The binder covers a mostly helical patch on a 2OG-Fe(II) oxygenase from Pseudomonadota. A long target helix runs through the patch, polar at one end and rich in alanine and glycine further along, with a short helix and stretches of strand beside it.

Target sequence: MSTPAPHVVPLFATPFGVVSLPEAQTLNPALAALFAERATAQWRDPLAPQGALTFRSRADLSDWPEEPVRQAISGILAGVGSVAASINDLGAEQFAALRMQARAWFTIVRSDGCVPPASYPNTSWLAVYCVTAPAPAKARFDSGVLRMHESRPGPMFQDATHSGIRVPYRPGHYAWRPVPGQMAVFPAAITHEIAMVRAAGALVIVTARVRFVASDHQAWMPPW

Starting binder, a 64-residue minibinder: SPLSFVISSASEDDDEFGGRLLKVLKFKTPDSKFAKAFKKILSEYFKDDYEFEVRKNRLYILRR

The two are predicted to dock like this:
Amino acid sequence: MSTPAPHVVPLFATPFGVVSLPEAQTLNPALAALFAERATAQWRDPLAPQGALTFRSRADLSDWPEEPVRQAISGILAGVGSVAASINDLGAEQFAALRMQARAWFTIVRSDGCVPPASYPNTSWLAVYCVTAPAPAKARFDSGVLRMHESRPGPMFQDATHSGIRVPYRPGHYAWRPVPGQMAVFPAAITHEIAMVRAAGALVIVTARVRFVASDHQAWMPPW
Amino acid sequence: SPLSFVISSASEDDDEFGGRLLKVLKFKTPDSKFAKAFKKILSEYFKDDYEFEVRKNRLYILRR
């Protein structure tokens, strides 16, 4: 009799979900038009890095009254909820005792622009929803991708097997190409960036920081 | 996971809601427990924007 194969499981696995909004074909043009109109100093995050090639709005998008924004935020919160529920042992009654809190902003990344690395340790979930994607840059396969970086220390030495390590065990980083109408949902403490856009057109995304809090615990919440 | 849901287009059910339907969350489980839980969570967030209705394992999000 042969010995059974080893039972190999990933420990400390990082959840990463992709969720589609089916109404994107009508929703995204309305969002793109509104964001282009409001890519001005009045709506800019005053703390964002000052690049002519990247516009980041104030983080109050979830409070905007415009219907396309309300639809987008409702879809994004539903998407985060789906991912959170899929990896959590809480039952329906336990979930019903929670509230969602969110801060959201839009970003326009023009050609040769990027979004520098960021993380949000006071937030459980990040969602990145794609409104518009630039044309694919075939020669630059990393153009405009969402890059997420592993937080654990890497080894000093990478042995001869390192290049063969497959997903989900591969260390380093993971890249996801934004697709209009899709969002990526992952832990907000993960360091992430948008690689330089090397094609014509712009990348337009909505980023949302989302957390679940107990509805009966109002005395103290961590800052955003 | 049996606890997750899919966001679906409104086109199939829009006649029943008089054209007010925005989107449907279709939960994998056959009961209504998670649809009701997420009705509570999302309606608190969108209390002034949308109406929410649960039927079986589906949560309907409606224009007012």
């Amino acid at each position: 009799m042969s010995t059974p194969a080893p039972h190999v499981v990933p420990l400390f696995a990082t959840p990463f979900g992709v969720v589609s909004l089916p109404e994107a074909q009508t929703l995204n043009p309305a969002l793109a038009a509104l964001f282009a109109e409001r890519a001005t100093a009045q709506w800019r995050d005053p703390l964002a890095p000052q690049g002519a090639l990247t516009f980041r709005s104030r983080a109050d998008l979830s409070d905007w009254p415009e219907e396309p924004v309300r639809q987008a935020i409702s879809g994004i919160l539903a998407g985060v909820g789906s991912v959170a529920a899929s990896i959590n042992d809480l039952g329906a009654e336990q979930f019903a005792a929670l509230r969602m809190q969110a801060r959201a902003w839009f970003t326009i990344v023009r050609s040769d622009g990027c979004v520098p690395p960021a993380s949000y340790p006071n937030t459980s979930w990040l969602a990145v929803y794609c409104v518009t994607a630039p044309a694919p840059a075939k020669a630059r396969f990393d153009s405009g991708v969402l890059r997420m970086h592993e937080s654990r220390p890497g080894p000093m030495f990478q042995d001869a097997t390192h290049s063969g390590i497959r997903v989900p065990y591969r260390p380093g980083h993971y890249a996801w190409r934004p697709v209009p109408g899709q969002m990526a949902v992952f832990p907000a403490a993960i360091t992430h960036e948008i690689a330089m856009v090397r094609a014509a057109g712009a990348l337009v995304i909505v980023t949302a920081r989302v957390r679940f809090v107990a509805s009966d615990h109002q005395a103290w919440m961590p800052p955003w | 996971s049996p606890l997750s849901f899919v966001i679906s287009s409104a086109s199939e059910d829009d006649d029943e809601f008089g054209g007010r339907l925005l989107k449907v969350l279709k939960f994998k489980t056959p009961d209504s427990k998670f649809a009701k839980a997420f009705k509570k969570i999302l309606s608190e967030y969108f209390k002034d924007d949308y109406e929410f209705e649960v039927r079986k394992n589906r949560l309907y999000i409606l224009r007012r």

Nothing here was measured: the structures and outcomes all come from a model that predicts structure. Each step makes substitutions in the binder and is compared with the running best.

Step 1, K23Y, is predicted to bind more tightly. On the binder's second strand, the lysine forms a salt bridge with target E23 and a hydrogen bond to S74. The tyrosine instead lies against target P22, S74 and G75 and hydrogen-bonds to the Q71 backbone. A flat ring probably suits the open surface over a glycine better than a flexible, charged chain. Y23 is carried forward.

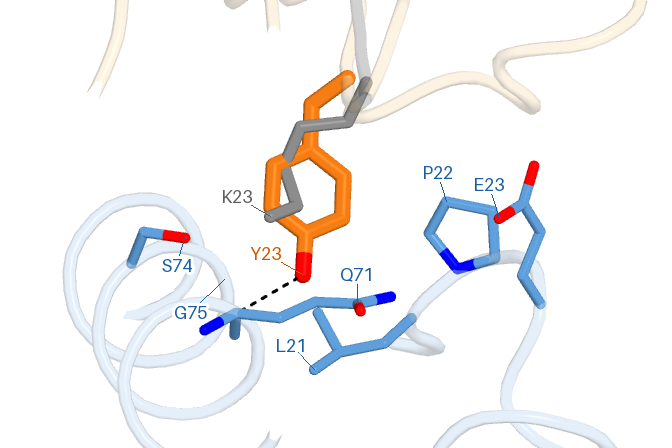
K23Y near target P22, E23, Q71, S74 and G75, with the old side chain gray, the new one orange and target residues blue. In every panel, a dashed line is a polar contact in that particular model; some don't hold up in repeat predictions, and the text doesn't count them.

Step 2 combines L22A, K33R, F46A and R63K and ranks far lower. F46, in the binder's second helix, rests on target I73, S74 and L77, whereas alanine only grazes S74. Binder position 22 also loses most of its contact with target Q71, and position 63 its salt bridge to E67. Lost nonpolar packing is a plausible cause, but no substitution is isolated.

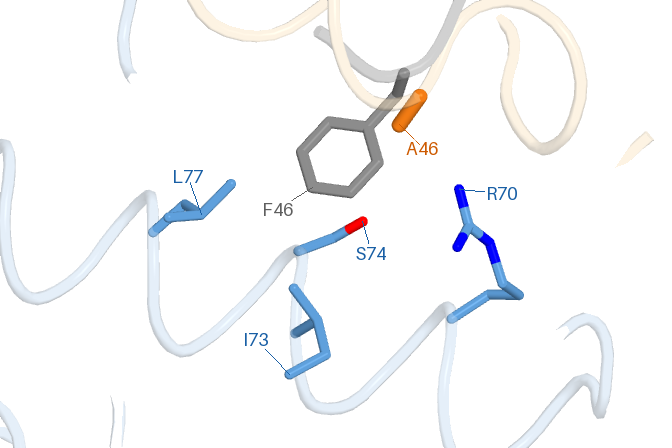
F46A with target R70, I73, S74 and L77.

In step 3, L3A, Y23I, F46Y and Y50H come out far behind in the prediction. Isoleucine at binder position 23 hardly reaches the target, and histidine at 50 drops the tyrosine's hydrogen bonds to the backbone of target R70 and Q71. Binder Y46 gains a bond to the target's S74 backbone but leaves I73, while A3 keeps the leucine's neighbors. The lost tyrosine contacts look like the main cost.

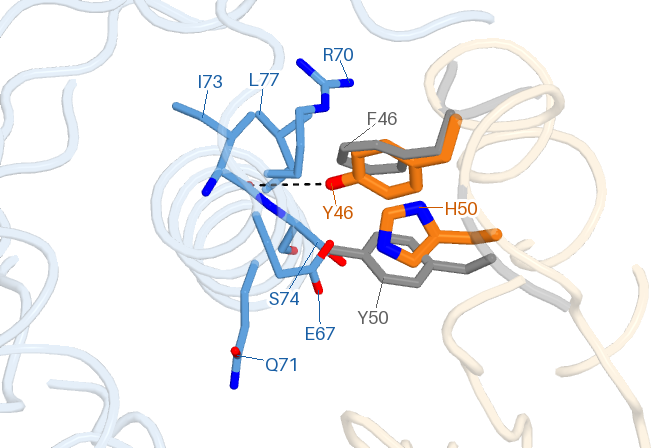
F46Y and Y50H among target R70, Q71, I73, S74 and L77.

With A10P and D49E, step 4 ranks higher, and both are kept. In the loop after the binder's second helix, E49 retains the salt bridge to target R70, and its longer chain now also lies along the arginine. P10, like the alanine, only brushes target P22 and E23, though it may stiffen its loop. Either could be responsible.

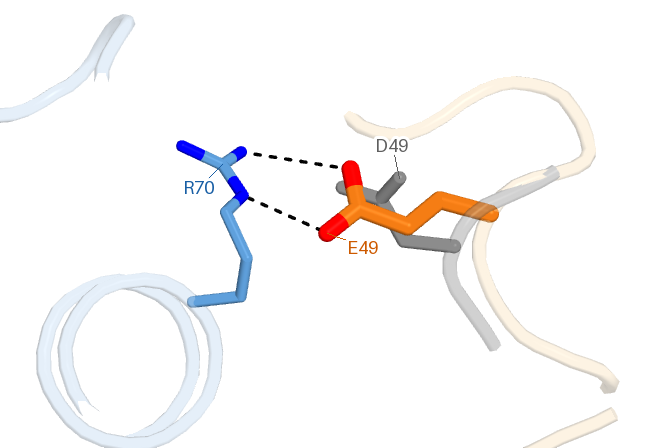
D49E beside target R70.

Step 5 tries P10S, K40Q, I41M and E49D and is less likely to bind, by the model. In the binder's second helix, M41 adds target R99 and F212 to the isoleucine's F95, L98 and M100. Binder Q40 hydrogen-bonds to the target's A96 backbone, D49 still pairs with R70, and S10 makes no lasting contact. The contacts do not readily explain the drop.

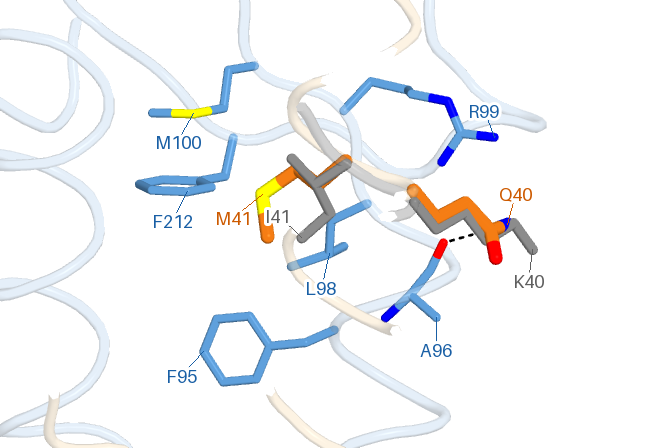
I41M and K40Q near target F95, A96, R99, M100 and F212.

Step 6 pairs I41M with F46M and is predicted to bind much more weakly. Binder M41 again reaches more of the target, but M46 touches only S74, losing I73 and L77. A flexible methionine may be a poor replacement for the broad ring, although I41M could share the blame.

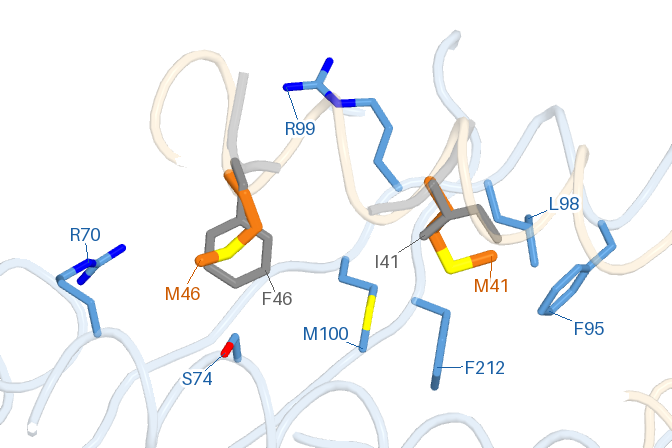
I41M and F46M with target S74, L77's neighbor R70, F95, M100 and F212.

L22D and K33M, in step 7, rank far lower. Binder D22 still touches target Q71, while M33 largely lets go of target A92. These changes seem too small for the result. Aspartate is poorly suited to strands, so the cost may lie in the binder's own fold.

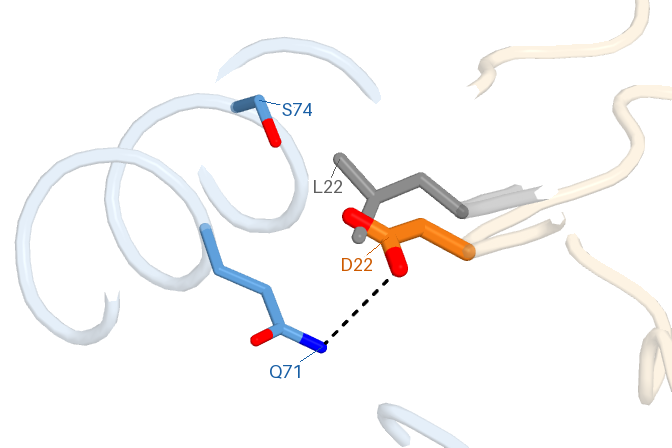
L22D next to target Q71 and S74.

Step 8, with P10A, E12K, Y23K and F38L, is far less likely to bind, by the model. The binder can no longer be placed reliably, so new contacts cannot be read. The step undoes the favorable tyrosine of step 1 and removes the binder's F38 ring from target A78, G81 and F95, either of which could matter.

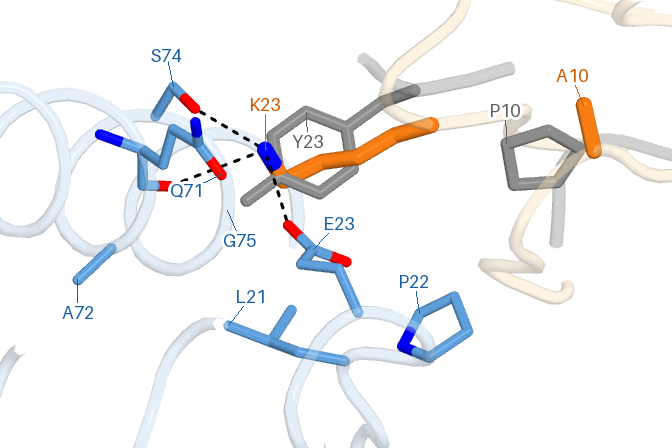
Y23K and P10A with target P22, E23, Q71, S74 and G75.

Step 9 is F34Y alone, and it ranks about level. Both rings, in the binder's second helix, sit against target G91 and A92, and the hydroxyl finds no new partner. The running best is unchanged.

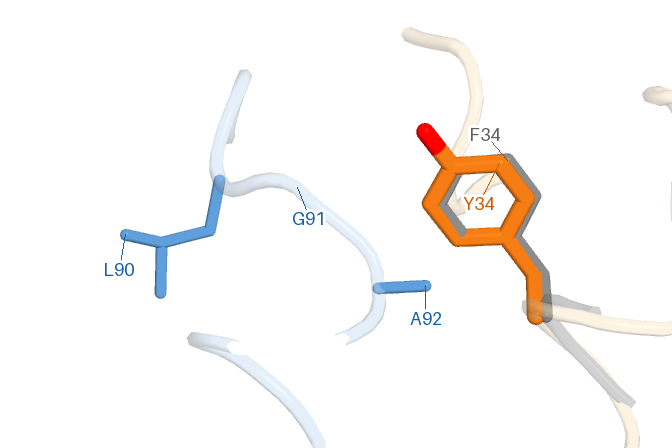
F34Y beside target L90, G91 and A92.

In step 10, F5D, A37P, K40Q and Y45L come out far behind in the prediction, without a dependable pose. In the running best, binder F5 covers target G81, S82 and A85, and Y45 meets L77, M100 and A102. Both rings are lost, and a proline lands within the binder's second helix, so there are several possible causes.

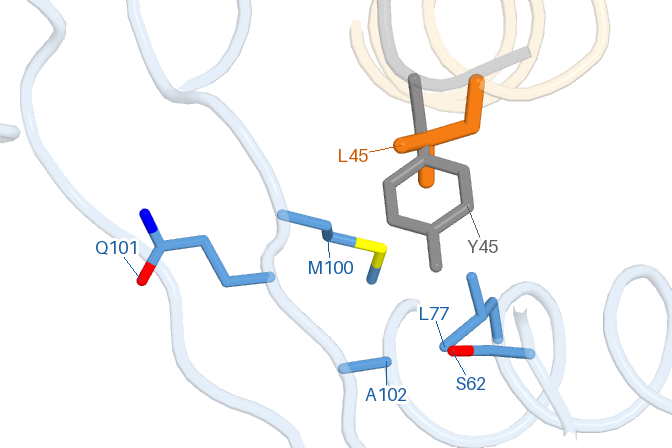
Y45L with target S62, L77, M100 and A102.

Step 11, V6A with A37D, is much less likely to bind, by the model, and its placement is also uncertain. Binder V6 only skims target S82, but A37 fits against A92 and A96. Aspartate would push a larger, charged group into that nonpolar contact, making it the likelier culprit, though V6A could also weaken the binder's first strand.

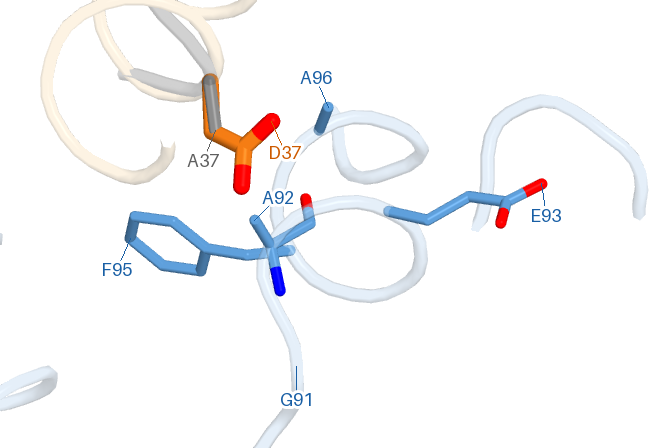
A37D near target A92, F95 and A96, with the variant laid onto the earlier design's pose.

For step 12, L22F and K40E are predicted to bind far more weakly. Binder F22 still meets target Q71, and E40 still meets A96, so the contacts offer no clear explanation. Neither the extra bulk nor the charge reversal is tested alone.

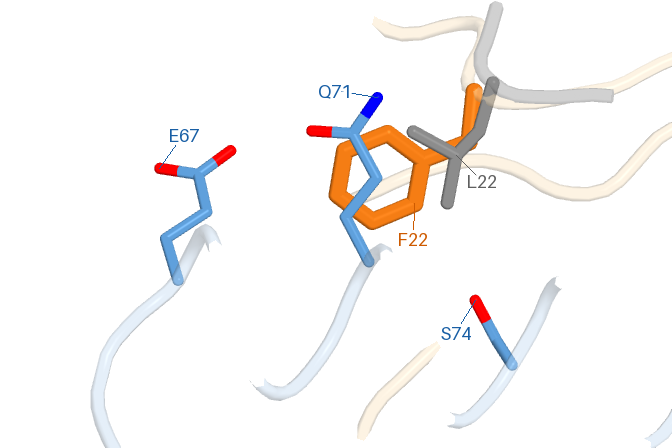
L22F near target E67, Q71 and S74.

Step 13 makes S1A, F5Y, F34L and Y50N and ranks far lower. The binder shifts: Y5 forms a backbone hydrogen bond with target V18, abandoning the phenylalanine's site at G81, S82 and A85. Binder A1 loses the serine's hydrogen bonds, L3 leaves target A85, N88 and L90, and N50 scarcely reaches S74. L34 touches target A92 and F95. The original pose appears to lose its anchors at both ends.

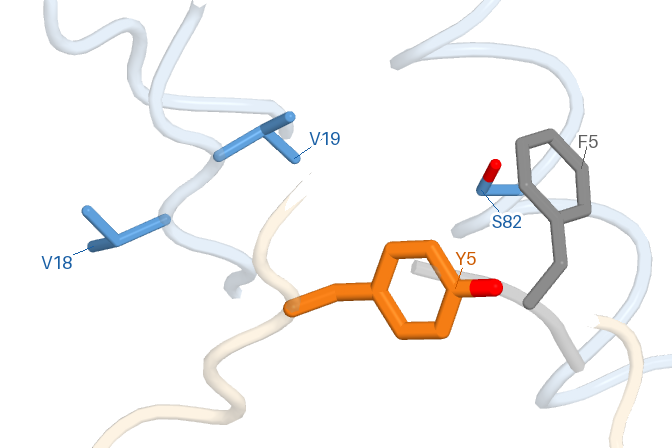
F5Y with target V18, V19 and S82, with the old binder laid onto the new pose.

D15K, F34Y, E44D and K56G make up step 14, which comes out ahead in the prediction, and all are carried forward. In the binder's second helix, D44 forms a salt bridge with target R99, which the glutamate only leaned on. Y34 stays against target A92, and binder positions 15 and 56 have no persistent target contact before or after. F34Y was neutral alone, so the gain may come from the new bridge or from effects within the binder.

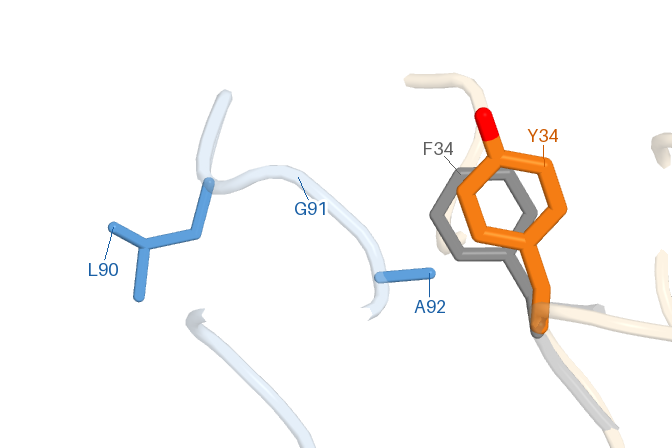
F34Y with target L90, G91 and A92.

Step 15, D44E with Y45R, is predicted to bind much more weakly. Binder E44 loses the bridge to target R99. R45 keeps target L77 and gains a hydrogen bond to S62 and a salt bridge to D63, but leaves M100 and A102. The polar gains apparently fail to offset what is lost.

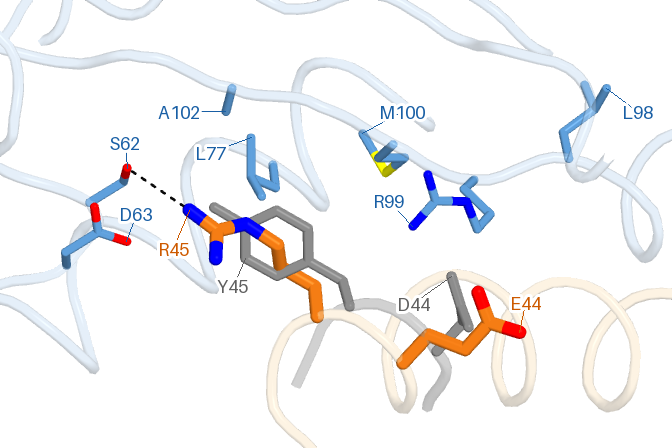
Y45R and D44E among target S62, D63, L77, R99, M100 and A102.

Step 16, D44N, ranks about the same and is not adopted. The asparagine stays against target R99 without the salt bridge. That bridge therefore seems dispensable, which weakens it as the explanation for step 14 and points toward Y45R in step 15.

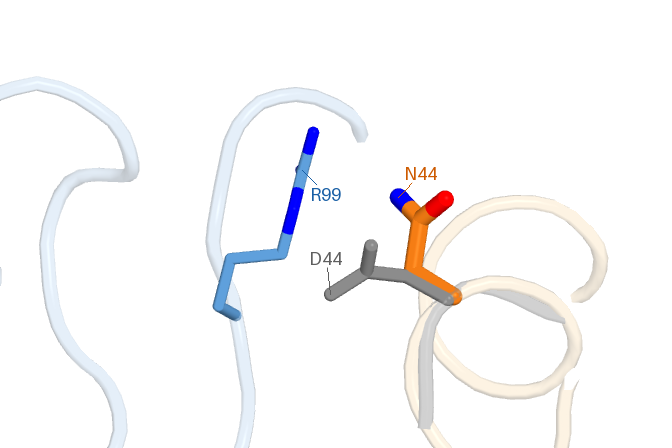
D44N beside target R99.

In step 17, F46E is less likely to bind, by the model. The glutamate hydrogen-bonds to target S74 but gives up the ring's packing against S74 and L77. As a lone substitution, it is the most direct evidence that this spot prefers a nonpolar ring.

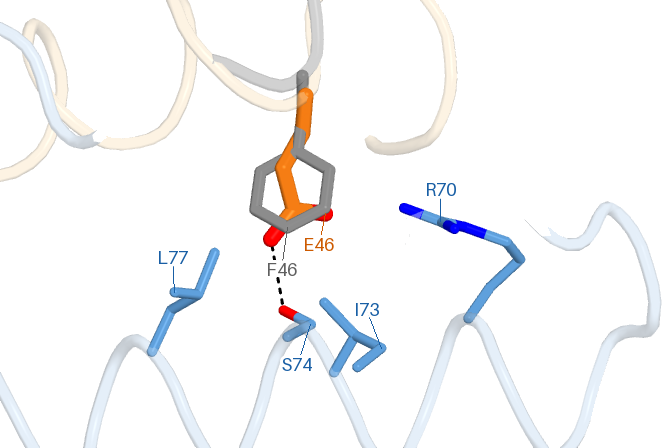
F46E with target R70, I73, S74 and L77.

The best design overall is that of step 14, carrying A10P, D15K, K23Y, F34Y, E44D, D49E and K56G. It ranks far above the start, and its interface is predicted with confidence.

Its sequence: SPLSFVISSPSEDDKEFGGRLLYVLKFKTPDSKYAKAFKKILSDYFKDEYEFEVRGNRLYILRR

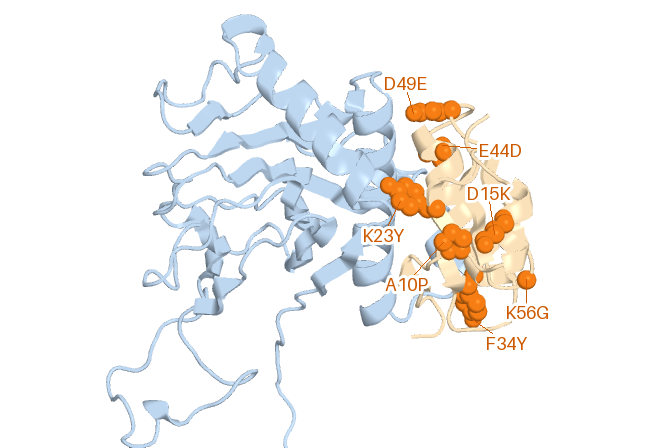
The final complex, target pale blue and binder pale orange, with side chains that differ from the start as orange spheres.

For this target, the predictions favor aromatic side chains laid along the long helix. The clearest cases are binder Y23 over target P22, S74 and G75, and binder F46 against S74 and L77. Binder F5, F38, Y45 and Y50 extend that coverage, though they are only ever changed alongside other residues. With the same caveat, the predictions favor a small A37 facing target A92 and A96, I41 against F95 and M100, and L22 beside Q71.

At the edges, the favored designs keep an acidic residue at binder position 49 for target R70, and R63 for target E67. Binder position 44 tolerates aspartate or asparagine, and 34 either phenylalanine or tyrosine. The changes to avoid, going by the predictions, are trading interface rings for small or charged side chains, even when a new polar bond appears, and putting charge or proline where the binder's helix lies close against the target.